# Fitting a helical minibinder to an endospore appendage protein

A phenylalanine on one of the target's strands offers its aromatic ring to the binder, in a site of hydrophobic strand residues bordered by loops and glutamates. The target is an endospore appendages core domain-containing protein from Bacillaceae, and an 87-residue minibinder meets it mainly through helices 1 and 3. Binding was never measured: all structures and outcomes here are predictions.

Target sequence: MNQDHCIRVPVLYDWVTLNETFYKNHNIPLFQIESYPVEKLIFNIERACKNKYYFPLWEHYSKHSYAVTINVNQVHKMRGPMKLVLNGKESFSIEAEQPFSITVQNITSIALKVPESCTITGYIGTVEVILKKAYHSSDRYKVSSFFTSAPDASNNADYSPLHVYVKTNRRDPSSTIPQRFSVVIKGFLAVIRTDTITEEQCLVEVLPIHYEKNVHLHTPDGAEISYTIHDIQLHSTSACIDQRRCLKISHEIQVDLTLKSTKIHTIAIRGSLKHPYIKPSESQ

Starting binder: RRSYVEKLLEIAKLLLKAYKRRAAFAADGSGADLEAVKETIRKLEDIIDALERILNADDEDEDVINKKISNAVQKFSAVMSEFAESR

A model of the two together, with the target as the first chain:
């Protein structure tokens, strides 16, 4: 039996598809990459007898070399300078009553030598040693593509590695011109270093991701705006550039998203209404 | 969603390890720098605790869990931004 029926049909008024690639290169100087472990050692120099002239402080047996900062504070005037012995070699003279500080590379041992003319026993001073591993080309750098996105008042609790959302600029529902919408992509890229000997991992750098792309969409009065994220892909690569002593990181983000303007219309049609779901009432 | 929270927890723990080592270095230095590092450590410990509770919350409403995840992500992103800027 043909009758007039009112049905509510969503009508797609306008749409825009964003199929976009965002990419960026990062050049990170290796001296800026945070080094963990850093150790601070404090040695109080006690001279038990007048014939002790050599004070070994620190020695390292691994294959790694260290960059060290050495601060020496003396409490007594010495006749003649003390000597700082680095890697078994007298390297610096430390003058009396002057603060001494030096930063040196490729250090495996540190000792202090007191001048033979020194007659002082007991406490002579303090040596502070700040140790950083020297990072050479043998260390492995691994970029772990891990993004955390900051949710921003979003209805779309997307647990992807990137937070992709669409924010609305001010809308004029009476306007006949296309309205502007911003597609926003946020996240972070974590840079993780693996020590080639211990296999210990540490996070050495965090790179924030922020991209914004404007699109225009006709939004008639009464239209609902929606978006669908079809795909998000992140690709990243890393390379260590020895000549410049930096880490090059490249990343590429591919986003496939559709923004839609949909308006519900009530339409009268002639036809038979079929109920494919008619469940007889059965008592149990 | 579980795997996402597990990944966040992994990165948060690595970041906490980095800040704890900075605190040990700064203990002999400026008090202002040490206080900032200690504050960030507290924030990270709170974030890690929240993420672990989310992973262990078997009987909570889905809407409540999603809000907890969103709050933890927001706090974590703030710390990540701070780390990126402090370098």
């Amino acid at each position: 039996m043909n009758q007039d029926h009112c049905i509510r049909v969503p009508v797609l008024y306008d749409w825009v598809t964003l199929n976009e690639t965002f990419y960026k290169n990062h050049n990170i100087p290796l001296f800026q990459i945070e080094s963990y472990p850093v150790e601070k050692l404090i040695f109080n120099i006690e001279r038990a007898c007048k014939n002790k002239y050599y004070f070994p402080l620190w020695e390292h047996y691994s294959k790694h070399s260290y960059a060290v900062t050495i601060n020496v504070n003396q409490v007594h005037k010495m006749r003649g300078p003390m000597k700082l012995v680095l890697n078994g070699k007298e390297s610096f003279s430390i003058e009396a009553e002057q603060p001494f500080s030096i930063t040196v590379q490729n250090i495996t041992s540190i000792a202090l030598k007191v001048p033979e003319s020194c007659t002082i026993t007991g406490y002579i001073g303090t040596v502070e040693v700040i140790l950083k591993k020297a990072y050479h080309s043998s260390d492995r750098y691994k970029v772990s593509s891990f993004f955390t996105s900051a949710p921003d008042a979003s209805n779309n609790a997307d647990y992807s590695p990137l937070h992709v959302y669409v924010k609305t600029n001010r809308r004029d529902p009476s306007s006949t011109i296309p309205q502007r919408f911003s597609v926003v992509i946020k996240g972070f890229l974590a840079v993780i270093r693996t020590d080639t000997i211990t296999e210990e991992q540490c996070l050495v750098e965090v790179l924030p991701i922020h991209y914004e792309k404007n699109v225009h969409l006709h939004t008639p009065d009464g239209a609902e705006i929606s978006y669908t994220i079809h795909d998000i892909q992140l690709h990243s690569t890393s390379a260590c550039i020895d000549q410049r002593r930096c880490l090059k990181i490249s990343h590429e983000i591919q986003v496939d998203l559709t923004l839609k303007s949909t308006k519900i219309h009530t339409i009268a049609i002639r036809g038979s209404l079929k109920h494919p779901y008619i469940k007889p009432s059965e008592s149990q | 969603r579980r795997s996402y929270v597990e990944k966040l927890l992994e990165i948060a723990k690595l970041l906490l390890k980095a800040y704890k080592r900075r605190a040990a270095f700064a203990a002999d230095g400026s008090g202002a720098d040490l206080e900032a590092v200690k504050e960030t450590i507290r924030k990270l410990e709170d974030i890690i605790d929240a993420l672990e509770r989310i992973l262990n919350a078997d009987d909570e409403d889905e809407d409540v869990i999603n809000k907890k995840i969103s709050n933890a992500v927001q706090k974590f992103s703030a710390v990540m931004s701070e780390f990126a800027e402090s370098r």

Each mutant is made from the current lead and compared with it. The starting design is the first lead.

## p.Ser77Gly

Computed binding goes down with p.Ser77Gly. The binder's Ser77, in helix 3, rests against target Ala150 and Phe188, whereas glycine only grazes Phe188. Binder Ile11 also loses target Phe146, and binder Arg21 loses target Tyr36, suggesting a disturbance that reaches helix 1.

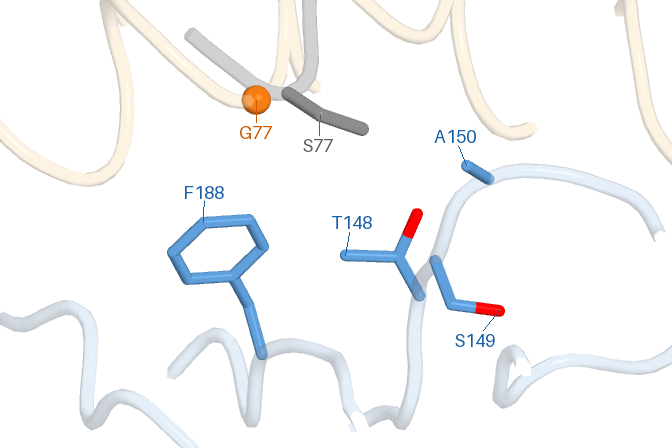
p.Ser77Gly near target Ala150 and Phe188, with the old side chain gray, the new residue orange and target residues blue. In every panel, a dashed line is a polar contact in that particular model; the description keeps to bonds found in a majority of the models.

## p.Lys7Leu

The p.Lys7Leu mutant gives a predicted loss. In helix 1, lysine and leucine both lie against target Phe146, so the contacts do not explain it. The position may prefer a long, positively charged side chain.

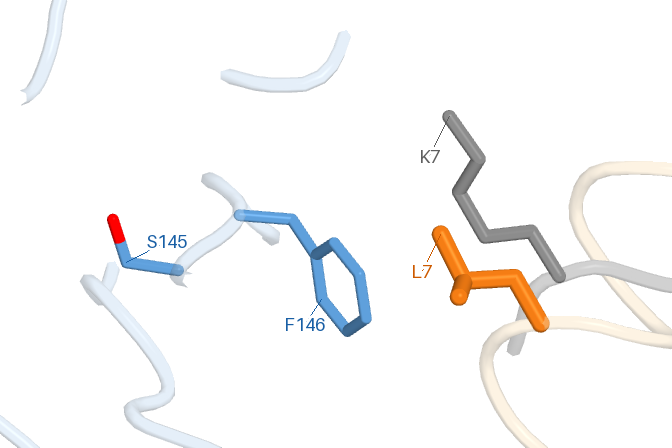
p.Lys7Leu beside target Ser145 and Phe146.

## p.Leu15Lys + p.Phe25Tyr + p.Ser77Tyr

Together, p.Leu15Lys + p.Phe25Tyr + p.Ser77Tyr are computed to be strongly unfavorable. In the lead, binder Leu15 meets target Leu203, Phe25 meets target Val38, and Ser77 meets target Ala150 and Phe188. The mutant cannot be placed reliably. A charge against leucine or a bulky ring at 77 could be responsible, but no mutation is isolated.

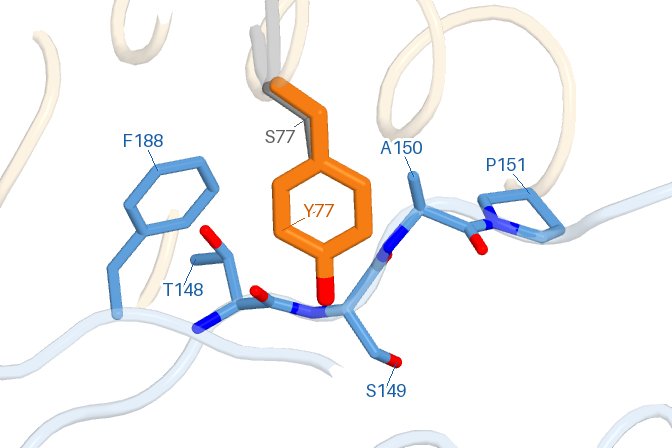
p.Ser77Tyr, laid onto the earlier design's pose, near target Ala150, Pro151 and Phe188.

## p.Lys7Arg

With p.Lys7Arg, computed binding is essentially unchanged, and the lead stays. Arginine only brushes target Phe146, and binder Ser77 loses target Phe188, while binder Lys17 settles against target Glu200. Keeping the positive charge may be why arginine is tolerated where leucine is not.

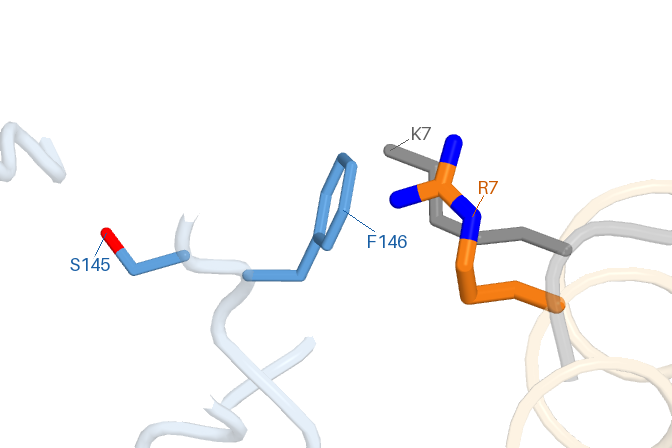
p.Lys7Arg beside target Ser145 and Phe146.

## p.Asn66Ile + p.Gln74Met + p.Ser77Leu

Computed binding falls for p.Asn66Ile + p.Gln74Met + p.Ser77Leu. Along the lead's helix 3, Asn66 hydrogen-bonds to target Tyr159, Gln74 skims target Pro151, and Ser77 sits by target Ala150 and Phe188. All become hydrophobic, and isoleucine cannot make that side-chain hydrogen bond. The mutant's placement is uncertain, and the individual effects cannot be separated.

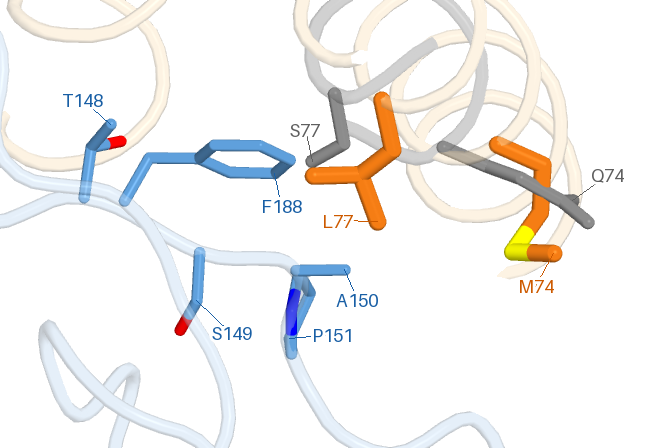
p.Ser77Leu and p.Gln74Met near target Ala150, Pro151 and Phe188.

## p.Arg87Phe

The p.Arg87Phe mutation is computed to be unfavorable. The binder's terminal arginine lightly contacts target Gln32 and Glu205, and with phenylalanine no dependable binding arrangement emerges. This polar, acidic edge probably suits a positive charge better than a hydrophobic ring.

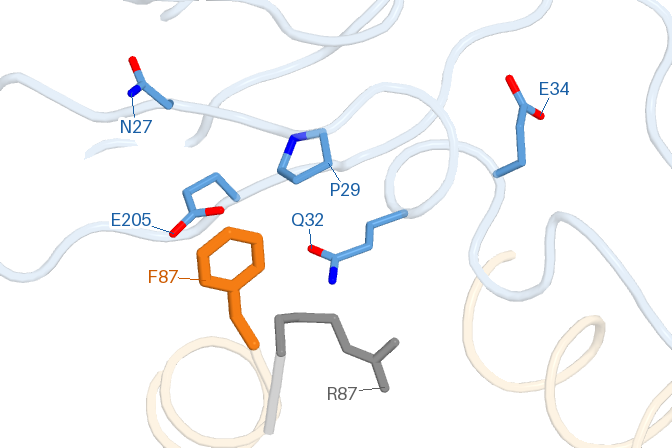
p.Arg87Phe near target Gln32, Glu34 and Glu205.

## p.Arg22Leu

A predicted loss follows p.Arg22Leu. Arginine reaches from helix 1 to target Tyr36, but leucine finds no lasting partner, perhaps because it is too short. On helix 3, Phe83 also loses target Leu203, and Ala84 loses target Val206.

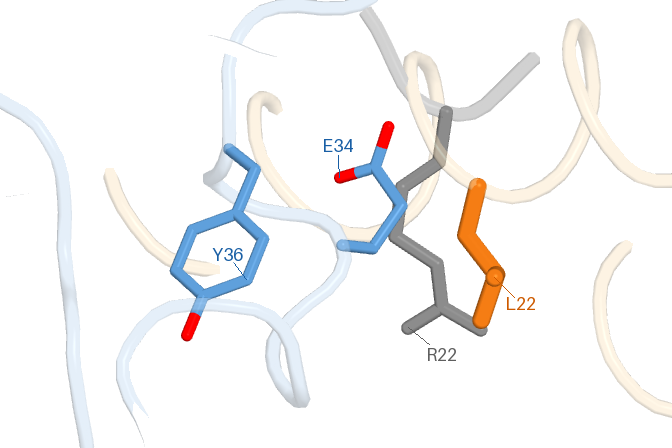
p.Arg22Leu near target Glu34 and Tyr36.

## p.Lys7Tyr

For p.Lys7Tyr, computed binding goes down. Tyrosine keeps lysine's contact with target Phe146, adds Phe147 and Thr148, and hydrogen-bonds to the Phe147 backbone. However, binder Ile69, Ser77 and Ala84 lose target Tyr159, Phe188 and Pro208 respectively, and binder Arg21 approaches the like charge of target Arg193. The local improvement seems to cost fit elsewhere, and tyrosine, like leucine, removes the charge at 7.

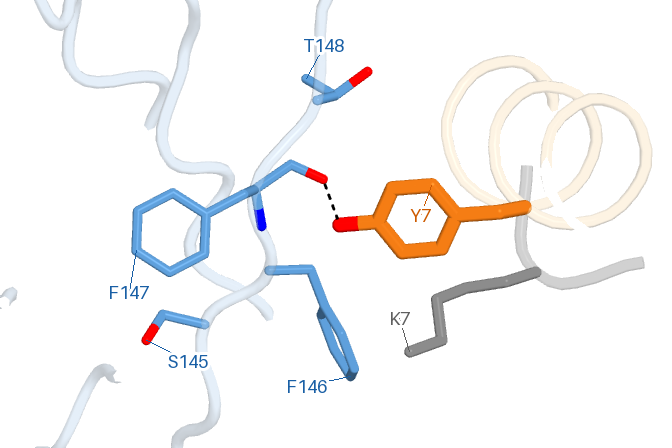
p.Lys7Tyr beside target Phe146, Phe147 and Thr148.

## p.Phe25Val

The p.Phe25Val mutation is computed to be about neutral and is not kept. The helix 1 phenylalanine leans on target Val38, while valine makes only glancing contact with Tyr36 and Val38. The large ring apparently contributes little here.

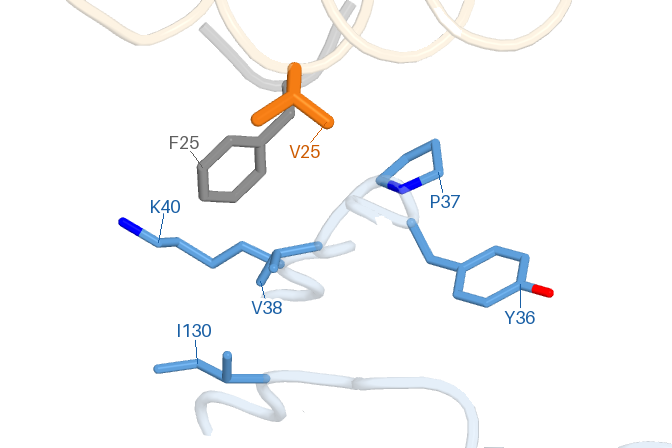
p.Phe25Val near target Tyr36, Pro37 and Val38.

## p.Ile11Ala

Computed binding drops sharply with p.Ile11Ala. The binder's Ile11 presses against target Phe146 from helix 1, and the alanine mutant has no well-defined position on the target. Trimming this side chain probably leaves a gap in the hydrophobic center of the interface.

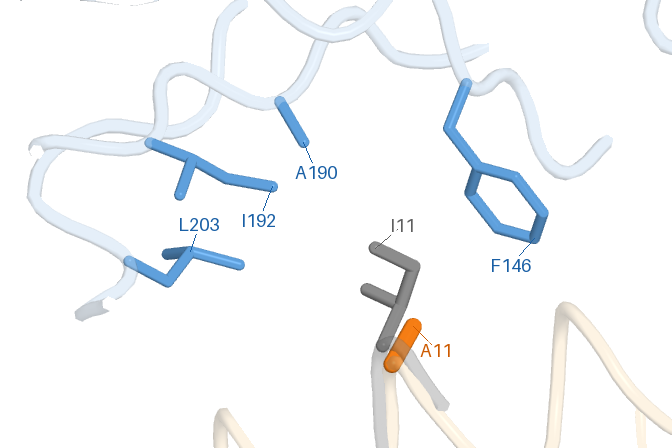
p.Ile11Ala, laid onto the earlier design's pose, among target Phe146, Ala190, Ile192 and Leu203.

## p.Ser81Gly

Neither a gain nor a loss is predicted for p.Ser81Gly, so the lead stands. Serine and glycine both just reach target Phe188 from helix 3, suggesting that the hydroxyl adds little. Binder Ile11 and Arg21 lose target Phe146 and Tyr36, as with p.Ser77Gly, so those lost contacts alone cannot explain that earlier result.

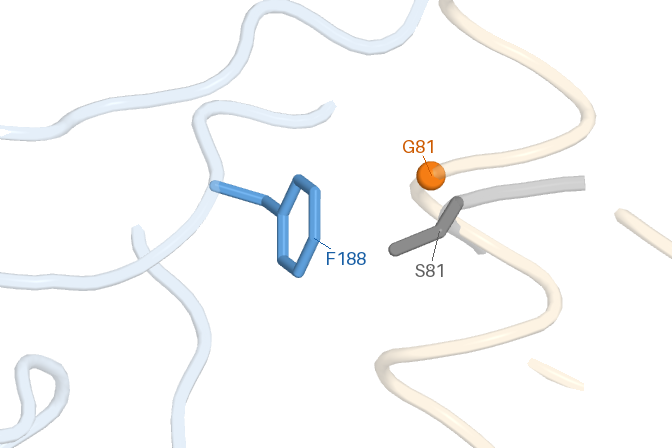
p.Ser81Gly beside target Phe188.

## p.Ser77Gly + p.Ala78Val + p.Ser81Glu

The combination p.Ser77Gly + p.Ala78Val + p.Ser81Glu brings a predicted gain and becomes the current lead. Position 77 trades target Ala150 and Phe188 for a light touch on Thr148. Position 78 has no persistent target partner before or after, and 81 loses its faint contact with Phe188.

The new contacts are on helix 1: Tyr4 lies against target Phe147 and hydrogen-bonds to its backbone, and Lys7 hydrogen-bonds to the backbone of target Ser145. Binder Asn66 and Ile69 release target Tyr159, and Ala84 releases target Val206. The binder appears to reseat itself. Since p.Ser77Gly alone is a predicted loss, the credit belongs to the set.

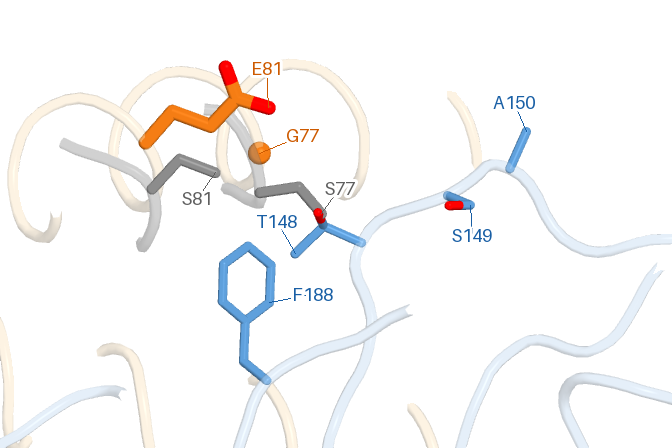
p.Ser77Gly and p.Ser81Glu near target Thr148, Ala150 and Phe188.

## p.Val73Ala

Computed binding goes up with p.Val73Ala, which is carried forward. Valine in helix 3 bears on target Thr148 and Ser149, while alanine only grazes Thr148, and binder Phe76 now reaches target Phe146. Less bulk against the loop may let the helix settle closer, and alanine also suits a helix better than valine does.

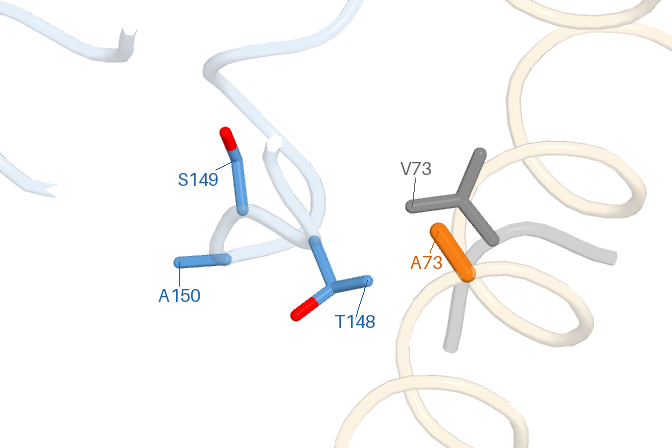
p.Val73Ala beside target Thr148, Ser149 and Ala150.

## p.Leu15Ala

The p.Leu15Ala mutation is computed to be favorable and joins the lead. Alanine retains little of leucine's contact with target Leu203, but binder Ile11 gains target Ala190, Phe83 gains target Glu205, and Ala84 regains target Val206. Binder Arg87 gives up a hydrogen bond to the backbone of target Val204. A small residue may let both helices seat more closely, consistent with the poor showing of the mutant containing Lys15.

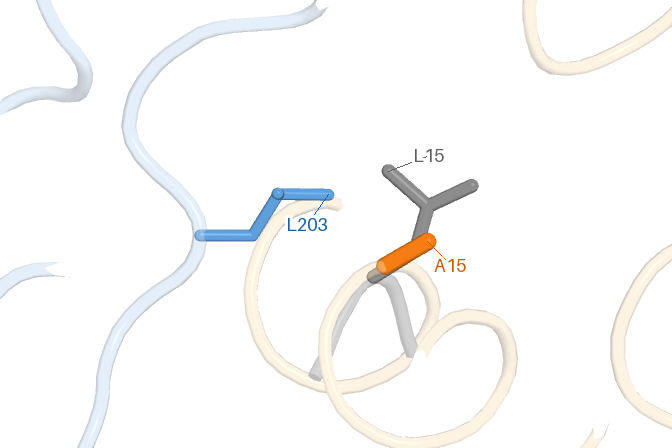
p.Leu15Ala beside target Leu203.

## The final design

The best design carries p.Leu15Ala + p.Val73Ala + p.Ser77Gly + p.Ala78Val + p.Ser81Glu. It shows a large predicted gain over the start, with a confidently modelled interface in which Glu81 now contacts target Phe188.

Final binder: RRSYVEKLLEIAKLALKAYKRRAAFAADGSGADLEAVKETIRKLEDIIDALERILNADDEDEDVINKKISNAAQKFGVVMEEFAESR

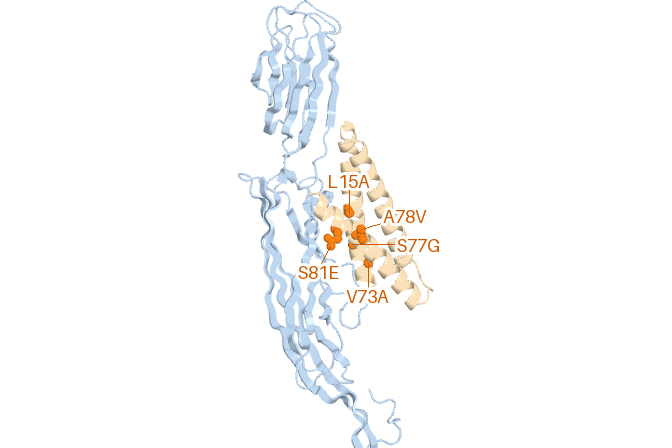
The whole final complex, with the target pale blue, the binder pale orange and side chains that differ from the start as orange spheres.

## What this target wants from a binder

The predictions favor a hydrophobic center around target Phe146, contacted by binder Leu8, Ile11, Phe76 and Met80, with Ile11 the best supported by mutation. Binder Leu14 covers target Ile192, while Met80, Phe83 and Ala84 together cover target Phe188, Leu203, Val206 and Pro208, although these positions are untested. Binder Tyr4 supplies a ring and a backbone hydrogen bond at target Phe147.

At the rim, the models favor long, positive side chains. Binder Lys17, Arg22 and Arg87 form salt bridges with target Glu200, Glu34 and Glu205 respectively, and Lys7 hydrogen-bonds to target Ser144. Alanine is preferred at binder positions 15 and 73, and glycine at 77 is favored only alongside the mutations at 78 and 81.

The predictions argue against shrinking Ile11, putting hydrophobic residues at 7, 22 or 87 and, less certainly, adding bulk at 77. A side chain that touches more of the target does not necessarily raise computed binding; here the fit of both helices seems to matter more.